Side-chain edits to a minibinder for a YbaK-like domain

The site on this YbaK/aminoacyl-tRNA synthetase-associated domain-containing protein mixes hydrophobic side chains with exposed backbone and many lysines and arginines. A binder has to cover the nonpolar surface while accommodating the polar groups around it.

Target sequence: MNERLKRVIAKLERLGVEYKILELKERAYTSEDVVRLYGCPMEEICKTVVLKPDRGVIFAATLGGDKKLDVKKMRKIVGCRKMRFLNGEELEKATGFEPGTVCPVTLSDMLPLYLDKSCFRTEKVNFGSGDLLYGVEIRSEDIREAIKAEVVDIIE

Starting 93-residue binder: MRLEDLSDEQIQAVFDIVAARMPAFRGRRLTRRDIEFIREQVRRMAEVFPEYGERILINAIYMYAQQDPGHSVPPLPEEDYERLEREIRRRLR

Here is the predicted structure of the unmutated complex.
């Protein structure tokens, strides 16, 4: 396990949040990879993206892995006119996460984070761990404890 | 001045300015561990987005405050960033 995953585990342990490590036989870069490699329903997967607005500071959005971010809704919430996704180099330098590995549990300590309502539609959710060979699963009832974020409606 | 080179005293002074808006944190004296958390946030962001200037430090302090159980600190509107930037510049010369 890499240092990023160790920090995720340490935080969940400190919070007393029950978790499961999803071990994958090969690297997963996308939600579809996790479905293929682990076999969980797509609806249980949440993905996290980081955006740079033209006003304010960079922020993160976490949403259902099968959903698409509604840029118009997101702009209204943050109060900006333009935004773009960070590229992989920017993401890694600013957060320590490689693309495809973003974990909102520890990222919420680093950046403002918005959680879409679609993250609450199942009994359990999973997301990146900081390591391409592992996912992290928690109970949906523990999301608000594990991830300090504003809950929003930001999907198409 | 480079944000990475601010003294512990300067970081505390800026924290006091930002914390004036957050009653739970007003008057709080930062520990060495607290300051190290803030410095790490500043270092990462300044490397990638140096153009943010003092906003980097404001954001780092807000992320520090978000760590406190039971407290939620909403994102700052642009007007508040601009006001805090001016106050911070005056304090830091």
């Amino acid at each position: 396990m890499n240092e990023r995953l160790k920090r995720v585990i340490a935080k969940l342990e400190r919070l007393g949040v029950e978790y499961k490590i999803l071990e994958l036989k090969e690297r997963a870069y996308t939600s579809e990879d996790v479905v293929r490699l682990y076999g969980c329903p797509m609806e249980e997967i949440c993905k996290t993206v980081v955006l740079k607005p033209d006003r304010g500071v960079i922020f993160a959005a976490t949403l259902g892995g099968d959903k698409k971010l509604d840029v118009k809704k997101m702009r209204k919430i943050v109060g900006c006119r333009k935004m773009r996704f960070l590229n992989g180099e920017e993401l890694e330098k600013a957060t320590g996460f490689e693309p495809g590995t973003v974990c909102p549990v520890t990222l919420s300590d680093m950046l403002p984070l918005y959680l879409d309502k679609s993250c609450f539609r199942t009994e359990k959710v999973n997301f990146g761990s900081g390591d391409l060979l592992y996912g992290v699963e928690i109970r949906s009832e523990d999301i608000r404890e594990a991830i300090k974020a504003e809950v929003v409606d930001i999907i198409e | 001045m480079r944000l990475e080179d601010l003294s512990d005293e300067q970081i505390q002074a800026v924290f006091d300015i930002v914390a004036a808006r957050m009653p739970a944190f007003r008057g709080r004296r930062l520990t060495r561990r607290d300051i190290e958390f803030i410095r790490e946030q500043v270092r990462r962001m300044a490397e990638v987005f140096p153009e943010y200037g003092e906003r980097i430090l404001i954001n780092a302090i807000y992320m520090y405050a978000q760590q406190d159980p039971g407290h939620s600190v909403p994102p700052l509107p642009e007007e508040d960033y601009e006001r805090l930037e001016r106050e911070i510049r005056r304090r830091l010369r």

All structures and binding effects here are computed and would need confirmation by experiment. Each candidate is made from, and compared with, the best design so far, called the parent.

1. Y81M/E82D edits helix 4 of the binder, where Tyr81 packs on target Gly56 and Val57 and Glu82 has no steady contact. The computed result is much tighter binding, and this candidate becomes the parent. The pose shifts: Met81 lies against target Arg55 and Gly56, and Asp82 forms a salt bridge with that arginine. Binder Tyr52 trades its hydrogen bond to the target backbone at Ile58 for bonds at Pro53 and Gly56. The new charge pair plausibly helps, but the edits cannot be credited separately.

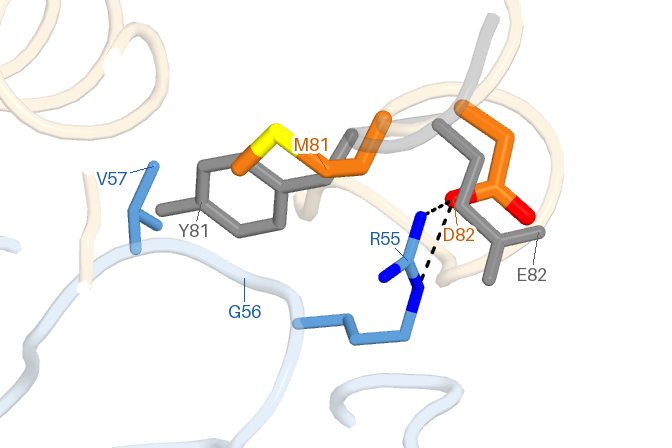
Y81M/E82D near target Arg55, Gly56 and Val57, with the old binder laid onto the new pose, old side chains gray, new ones orange and target residues blue. These views use one predicted model apiece and draw its polar contacts as dashes; the text goes by what most predictions agree on, which may be fewer bonds.

2. N59Q/Q66N edits helix 3. Asn59 packs on target Val57 and hydrogen-bonds to the backbone of Gly56 and Ile58; Gln66 bonds to the backbone of target Ser108 and Leu111 and packs nearby. Predicted affinity is about unchanged, and the parent stays. Gln59 keeps the Ile58 bond and adds packing there, while Asn66 loses both side-chain bonds but keeps its main-chain bond to target Lys148. Either the lost bonds matter little or the edits offset each other.

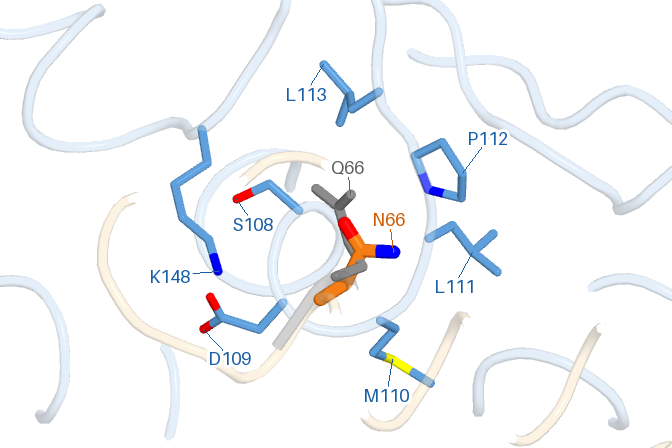
Q66N beside target Ser108, Met110, Leu111 and Lys148.

3. F49Y adds a hydroxyl to a binder loop residue that packs on target Lys52, Ile58, Leu86 and Glu90. With this edit, modelled binding weakens sharply, and no reliable pose emerges. The ring probably occupies a snug spot with no room or hydrogen-bond partner for the hydroxyl.

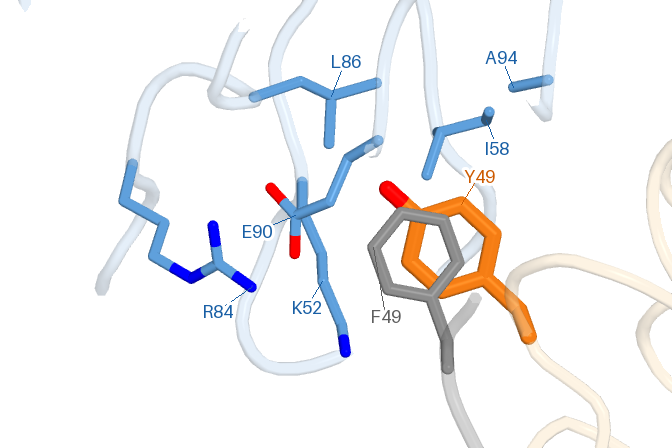
F49Y among target Lys52, Ile58, Leu86 and Glu90.

4. Y52Q/L76Y changes two binder loop residues. Tyr52 packs on target Lys52 and Ile58 and bonds to the backbone of Pro53 and Gly56, whereas Leu76 only grazes target Val57 and Val78. The calculation gives far weaker binding and cannot place the binder with confidence. Losing a ring that both packs and hydrogen-bonds is a likely cause, although added bulk at position 76 could also contribute.

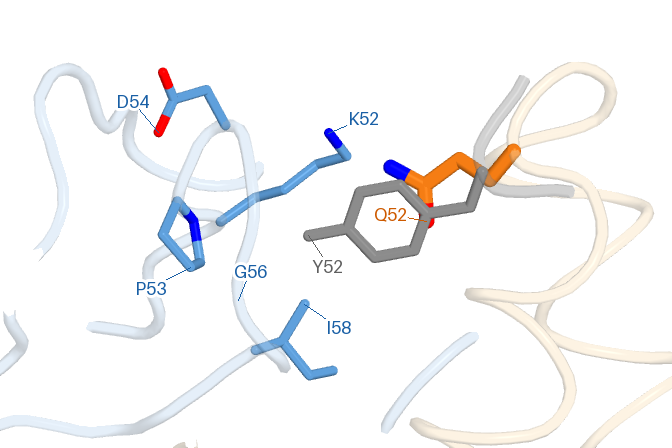
Y52Q near target Lys52, Pro53, Gly56 and Ile58.

5. P74Q replaces a binder loop proline that has no steady target contact. The variant shows essentially no change in predicted affinity and is not kept. Gln74 gains a hydrogen bond to target Glu150, but such a bond may do little more than replace one to water.

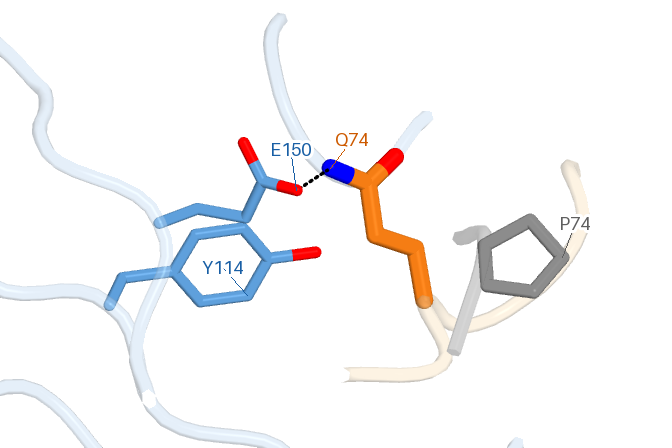
P74Q near target Tyr114 and Glu150.

6. M45F/M63F replaces Met45 in helix 2, which packs on target Ile58, and Met63 in helix 3, which packs on target Leu111. Binding is predicted to weaken. The rings keep those partners and Phe63 also reaches target Met110, but binder Tyr52 loses its bond to the target Gly56 backbone. One or both rigid rings may fit less well than flexible methionine.

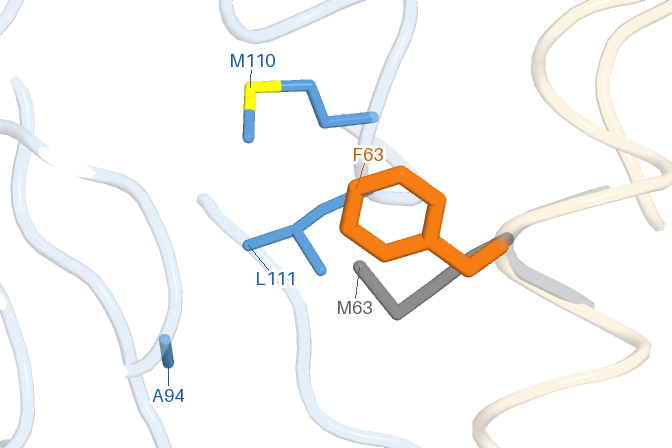
M63F near target Ala94, Met110 and Leu111.

7. N59Q/Y64W changes Asn59, which contacts target Gly56 through Ile58, and its helix 3 neighbour Tyr64, which has no steady target contact. Computed binding is tighter, and both edits pass into the new parent. Gln59 packs on target Val57 and Ile58 and bonds to the Ile58 backbone, and binder Met45 gains contact with target Ala94. Trp64 makes no steady contact, so any effect it has is probably indirect. Since N59Q brought no net gain in candidate 2, the credit remains unresolved.

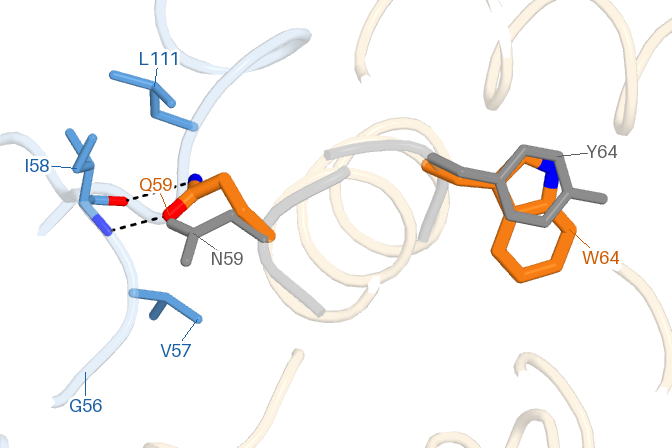
N59Q/Y64W with target Gly56, Val57, Ile58 and Leu111.

8. P74Q is applied to the new parent, where Pro74 again lacks a steady contact. Predicted affinity stays about level, and the edit is dropped. Gln74 now only brushes target Pro112, Tyr114 and Glu150, suggesting that its earlier hydrogen bond was marginal.

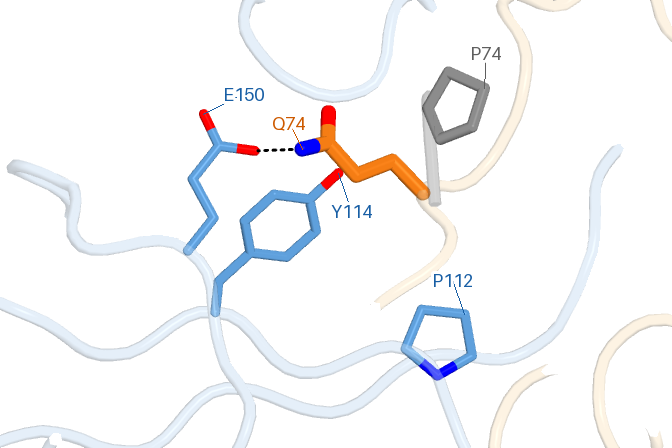
P74Q near target Pro112, Tyr114 and Glu150.

9. E78Y replaces a helix 4 glutamate that packs on target Arg55, forms a salt bridge with Arg81 and hydrogen-bonds to the backbone of Gly79 and Arg81. Modelled binding weakens greatly. Tyr78 bonds to target Arg55 and packs on it and Gly79, but the Arg81 interactions disappear, as does a bond between binder His71 and target Lys148. A neutral ring apparently cannot replace a carboxylate at this basic patch.

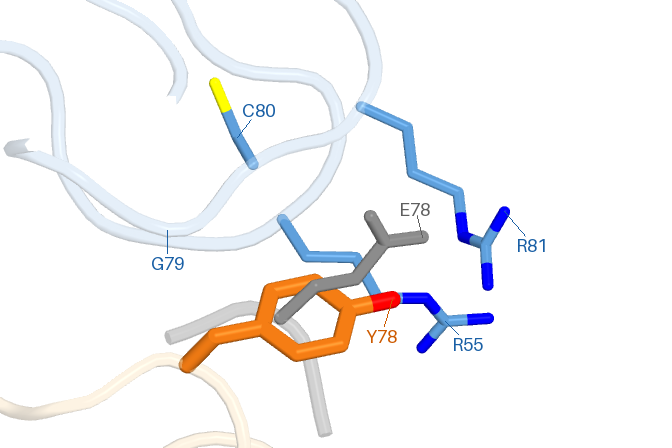
E78Y beside target Arg55, Gly79 and Arg81.

10. E85S shortens a helix 4 residue that makes only slight contact with target Arg55. Computed binding is essentially unaltered, and the parent is retained. Ser85 has no steady contact, which suggests that this outlying acid contributes little.

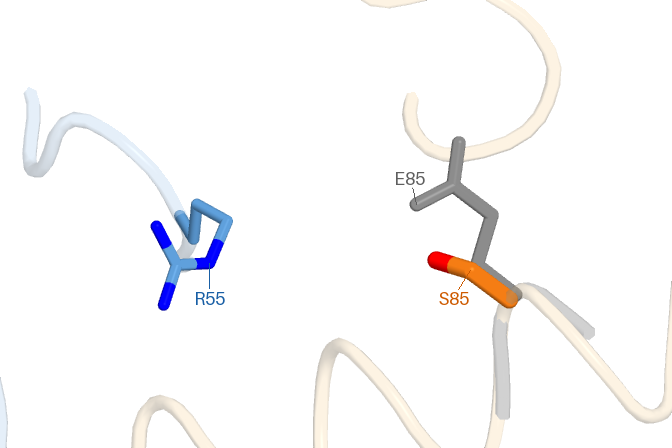
E85S near target Arg55.

11. E51K/E85D changes binder loop residue Glu51, salt-bridged to target Lys52, and Glu85, at the fringe of target Arg55. The variant shows a predicted loss in affinity. Neither new residue holds a steady contact. Because position 85 tolerated serine, the likelier cause is the charge reversal at 51, which removes a salt bridge and puts one lysine near another.

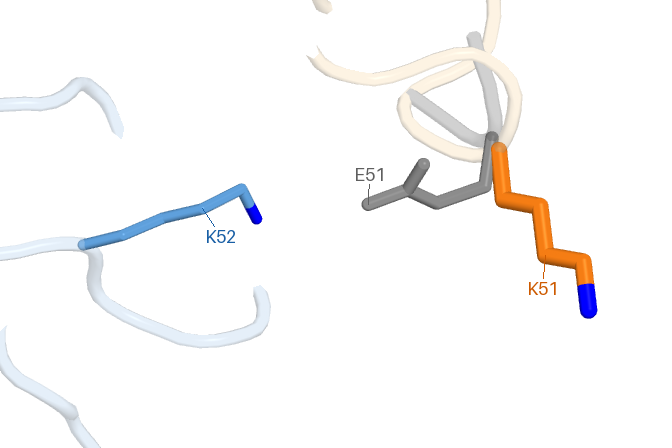
E51K near target Lys52.

12. R55F replaces the binder's own Arg55, in helix 3, which bonds to the backbone of target Asp54 but lies close to the like charge of target Arg55. With this edit, predicted binding improves, giving a new parent. Phe55 packs on target Arg55 and Gly56; binder Ile58 gains contact with target Val57, and binder Gln67 forms a main-chain bond with target Asp109. Exchanging repulsion for packing probably outweighs the lost hydrogen bond.

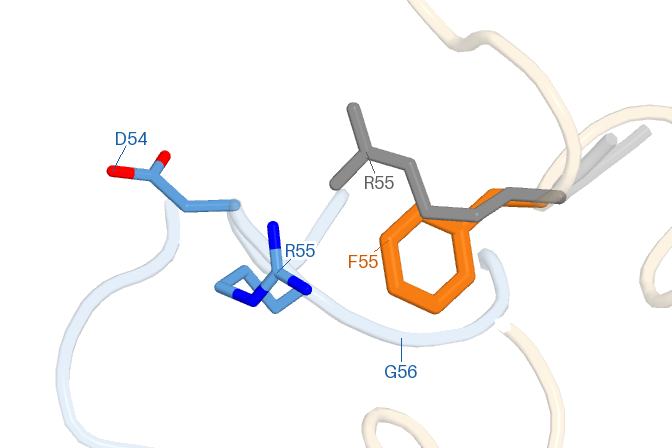
R55F beside target Asp54, Arg55 and Gly56.

13. F55M/Q66M changes Phe55, which rests on target Arg55 and Gly56, and Gln66, which packs along target Asp109 through Pro112 and bonds to the backbone of Ser108 and Leu111. Computed binding is about the same, so the parent stands. Both methionines preserve the packing, though the side-chain bonds at 66 are gone. Position 55 seems to need an uncharged packing group more than an aromatic ring as such.

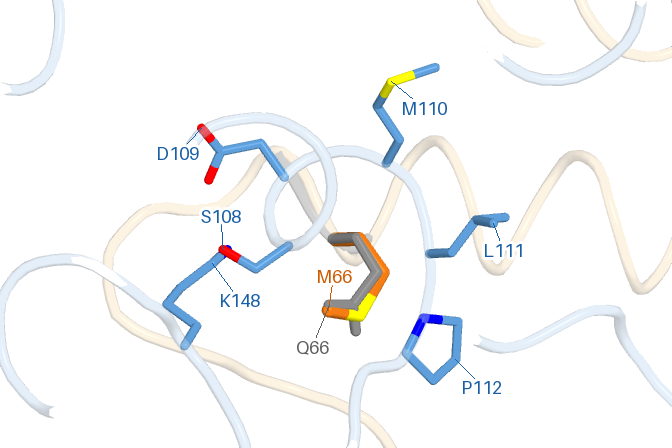
Q66M along target Ser108 through Pro112 and Lys148.

14. M81L introduces a branched side chain where binder Met81 packs on target Gly56 and Val57. Predicted affinity falls. Leu81 touches target Arg55 instead, and binder Ile58 and Tyr62 lose their contacts with target Val57 and Pro112, respectively, despite some gains elsewhere. The shorter leucine probably cannot lie along this loop as methionine does.

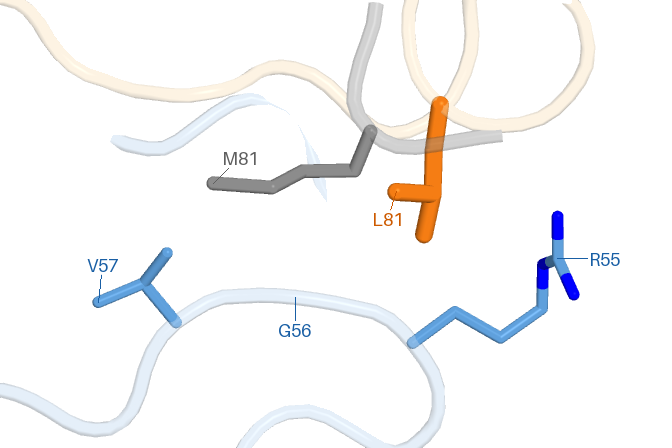
M81L near target Arg55, Gly56 and Val57.

15. Q66A removes the binder amide that bonds to the backbone of target Ser108 and Leu111. Modelled binding holds steady, and the edit is not carried forward. Ala66 still packs on target Asp109, Met110 and Leu111 and keeps the main-chain bond to Lys148. Together with the asparagine and methionine variants, this suggests that the glutamine's side-chain bonds are dispensable.

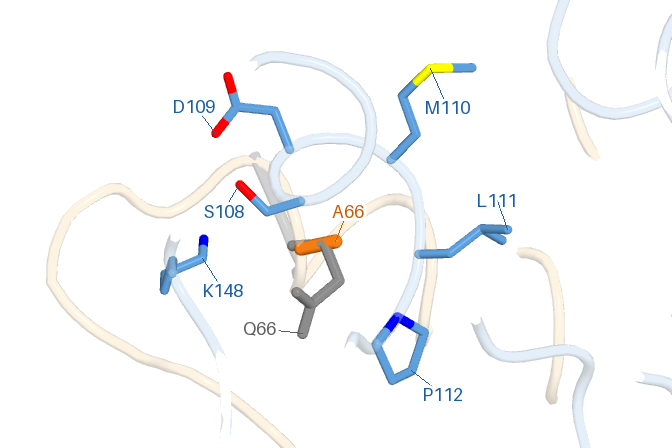
Q66A beside target Asp109, Met110, Leu111 and Lys148.

16. F55R/D82R changes two binder residues facing target Arg55: Phe55 packs on it and Asp82 forms a salt bridge with it. The computed outcome is weaker binding. Binder Arg55 regains its bond to the target Asp54 backbone, but both new arginines sit near target Arg55, and Arg82 also approaches target Arg81. Repulsion is a likely cause, although undoing R55F could explain the loss by itself.

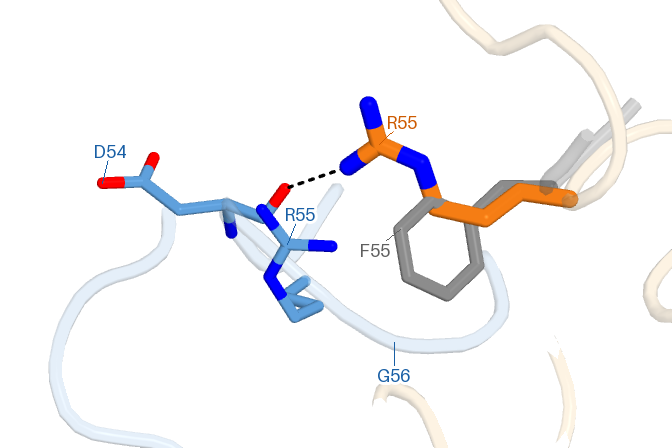
F55R beside target Asp54, Arg55 and Gly56.

17. F49Q/P77Y changes binder Phe49, seated among target Lys52, Ile58, Leu86 and Glu90, and loop residue Pro77, which lightly touches target Val78 and Gly79. The variant shows a large predicted loss in affinity, with no dependable pose. As with F49Y, a polar group at 49 probably suits the spot poorly, but a contribution from P77Y cannot be excluded.

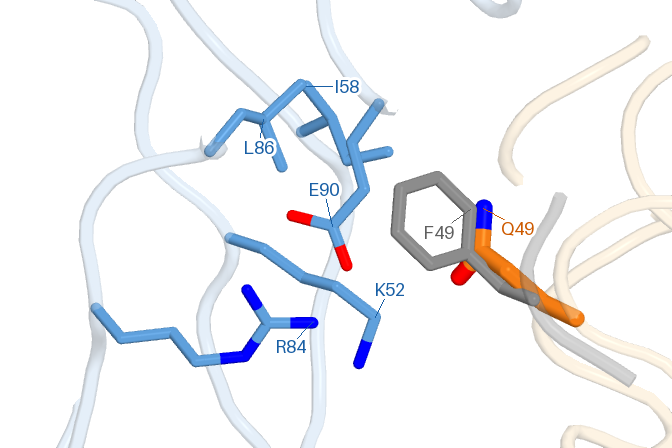
F49Q among target Lys52, Ile58, Leu86 and Glu90, with the variant laid onto the parent's pose.

The best design is candidate 12, which carries R55F/N59Q/Y64W/Y81M/E82D. It has a confidently modelled interface and is predicted to bind far better than the starting binder.

Final sequence: MRLEDLSDEQIQAVFDIVAARMPAFRGRRLTRRDIEFIREQVRRMAEVFPEYGEFILIQAIYMWAQQDPGHSVPPLPEEDMDRLEREIRRRLR

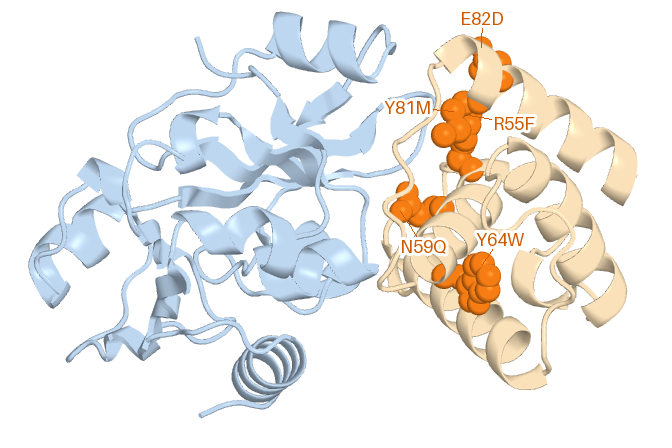
The final complex, with the target pale blue, the binder pale orange and side chains that differ from the start shown as orange spheres.

The predictions favor a binder that covers the target's Lys52 to Ile58 stretch and complements the positive charges around it. On the binder, that means phenylalanine at 49 against target Ile58 and Leu86, tyrosine at 52 for packing and backbone bonding, an uncharged residue such as phenylalanine or methionine at 55, and methionine rather than leucine at 81. Gln59 and Trp64 are favored as a pair. Acids suit position 78, facing target Arg81, and probably 82 and 51, facing target Arg55 and Lys52. Positions 66, 74 and 85 tolerate substitution, even though Glu85 pairs with target Arg55 in the final model. The predictions argue against polar groups at 49, loss of the acid at 78, phenylalanines at both 45 and 63, and positive charge facing target Lys52, Arg55 or Arg81.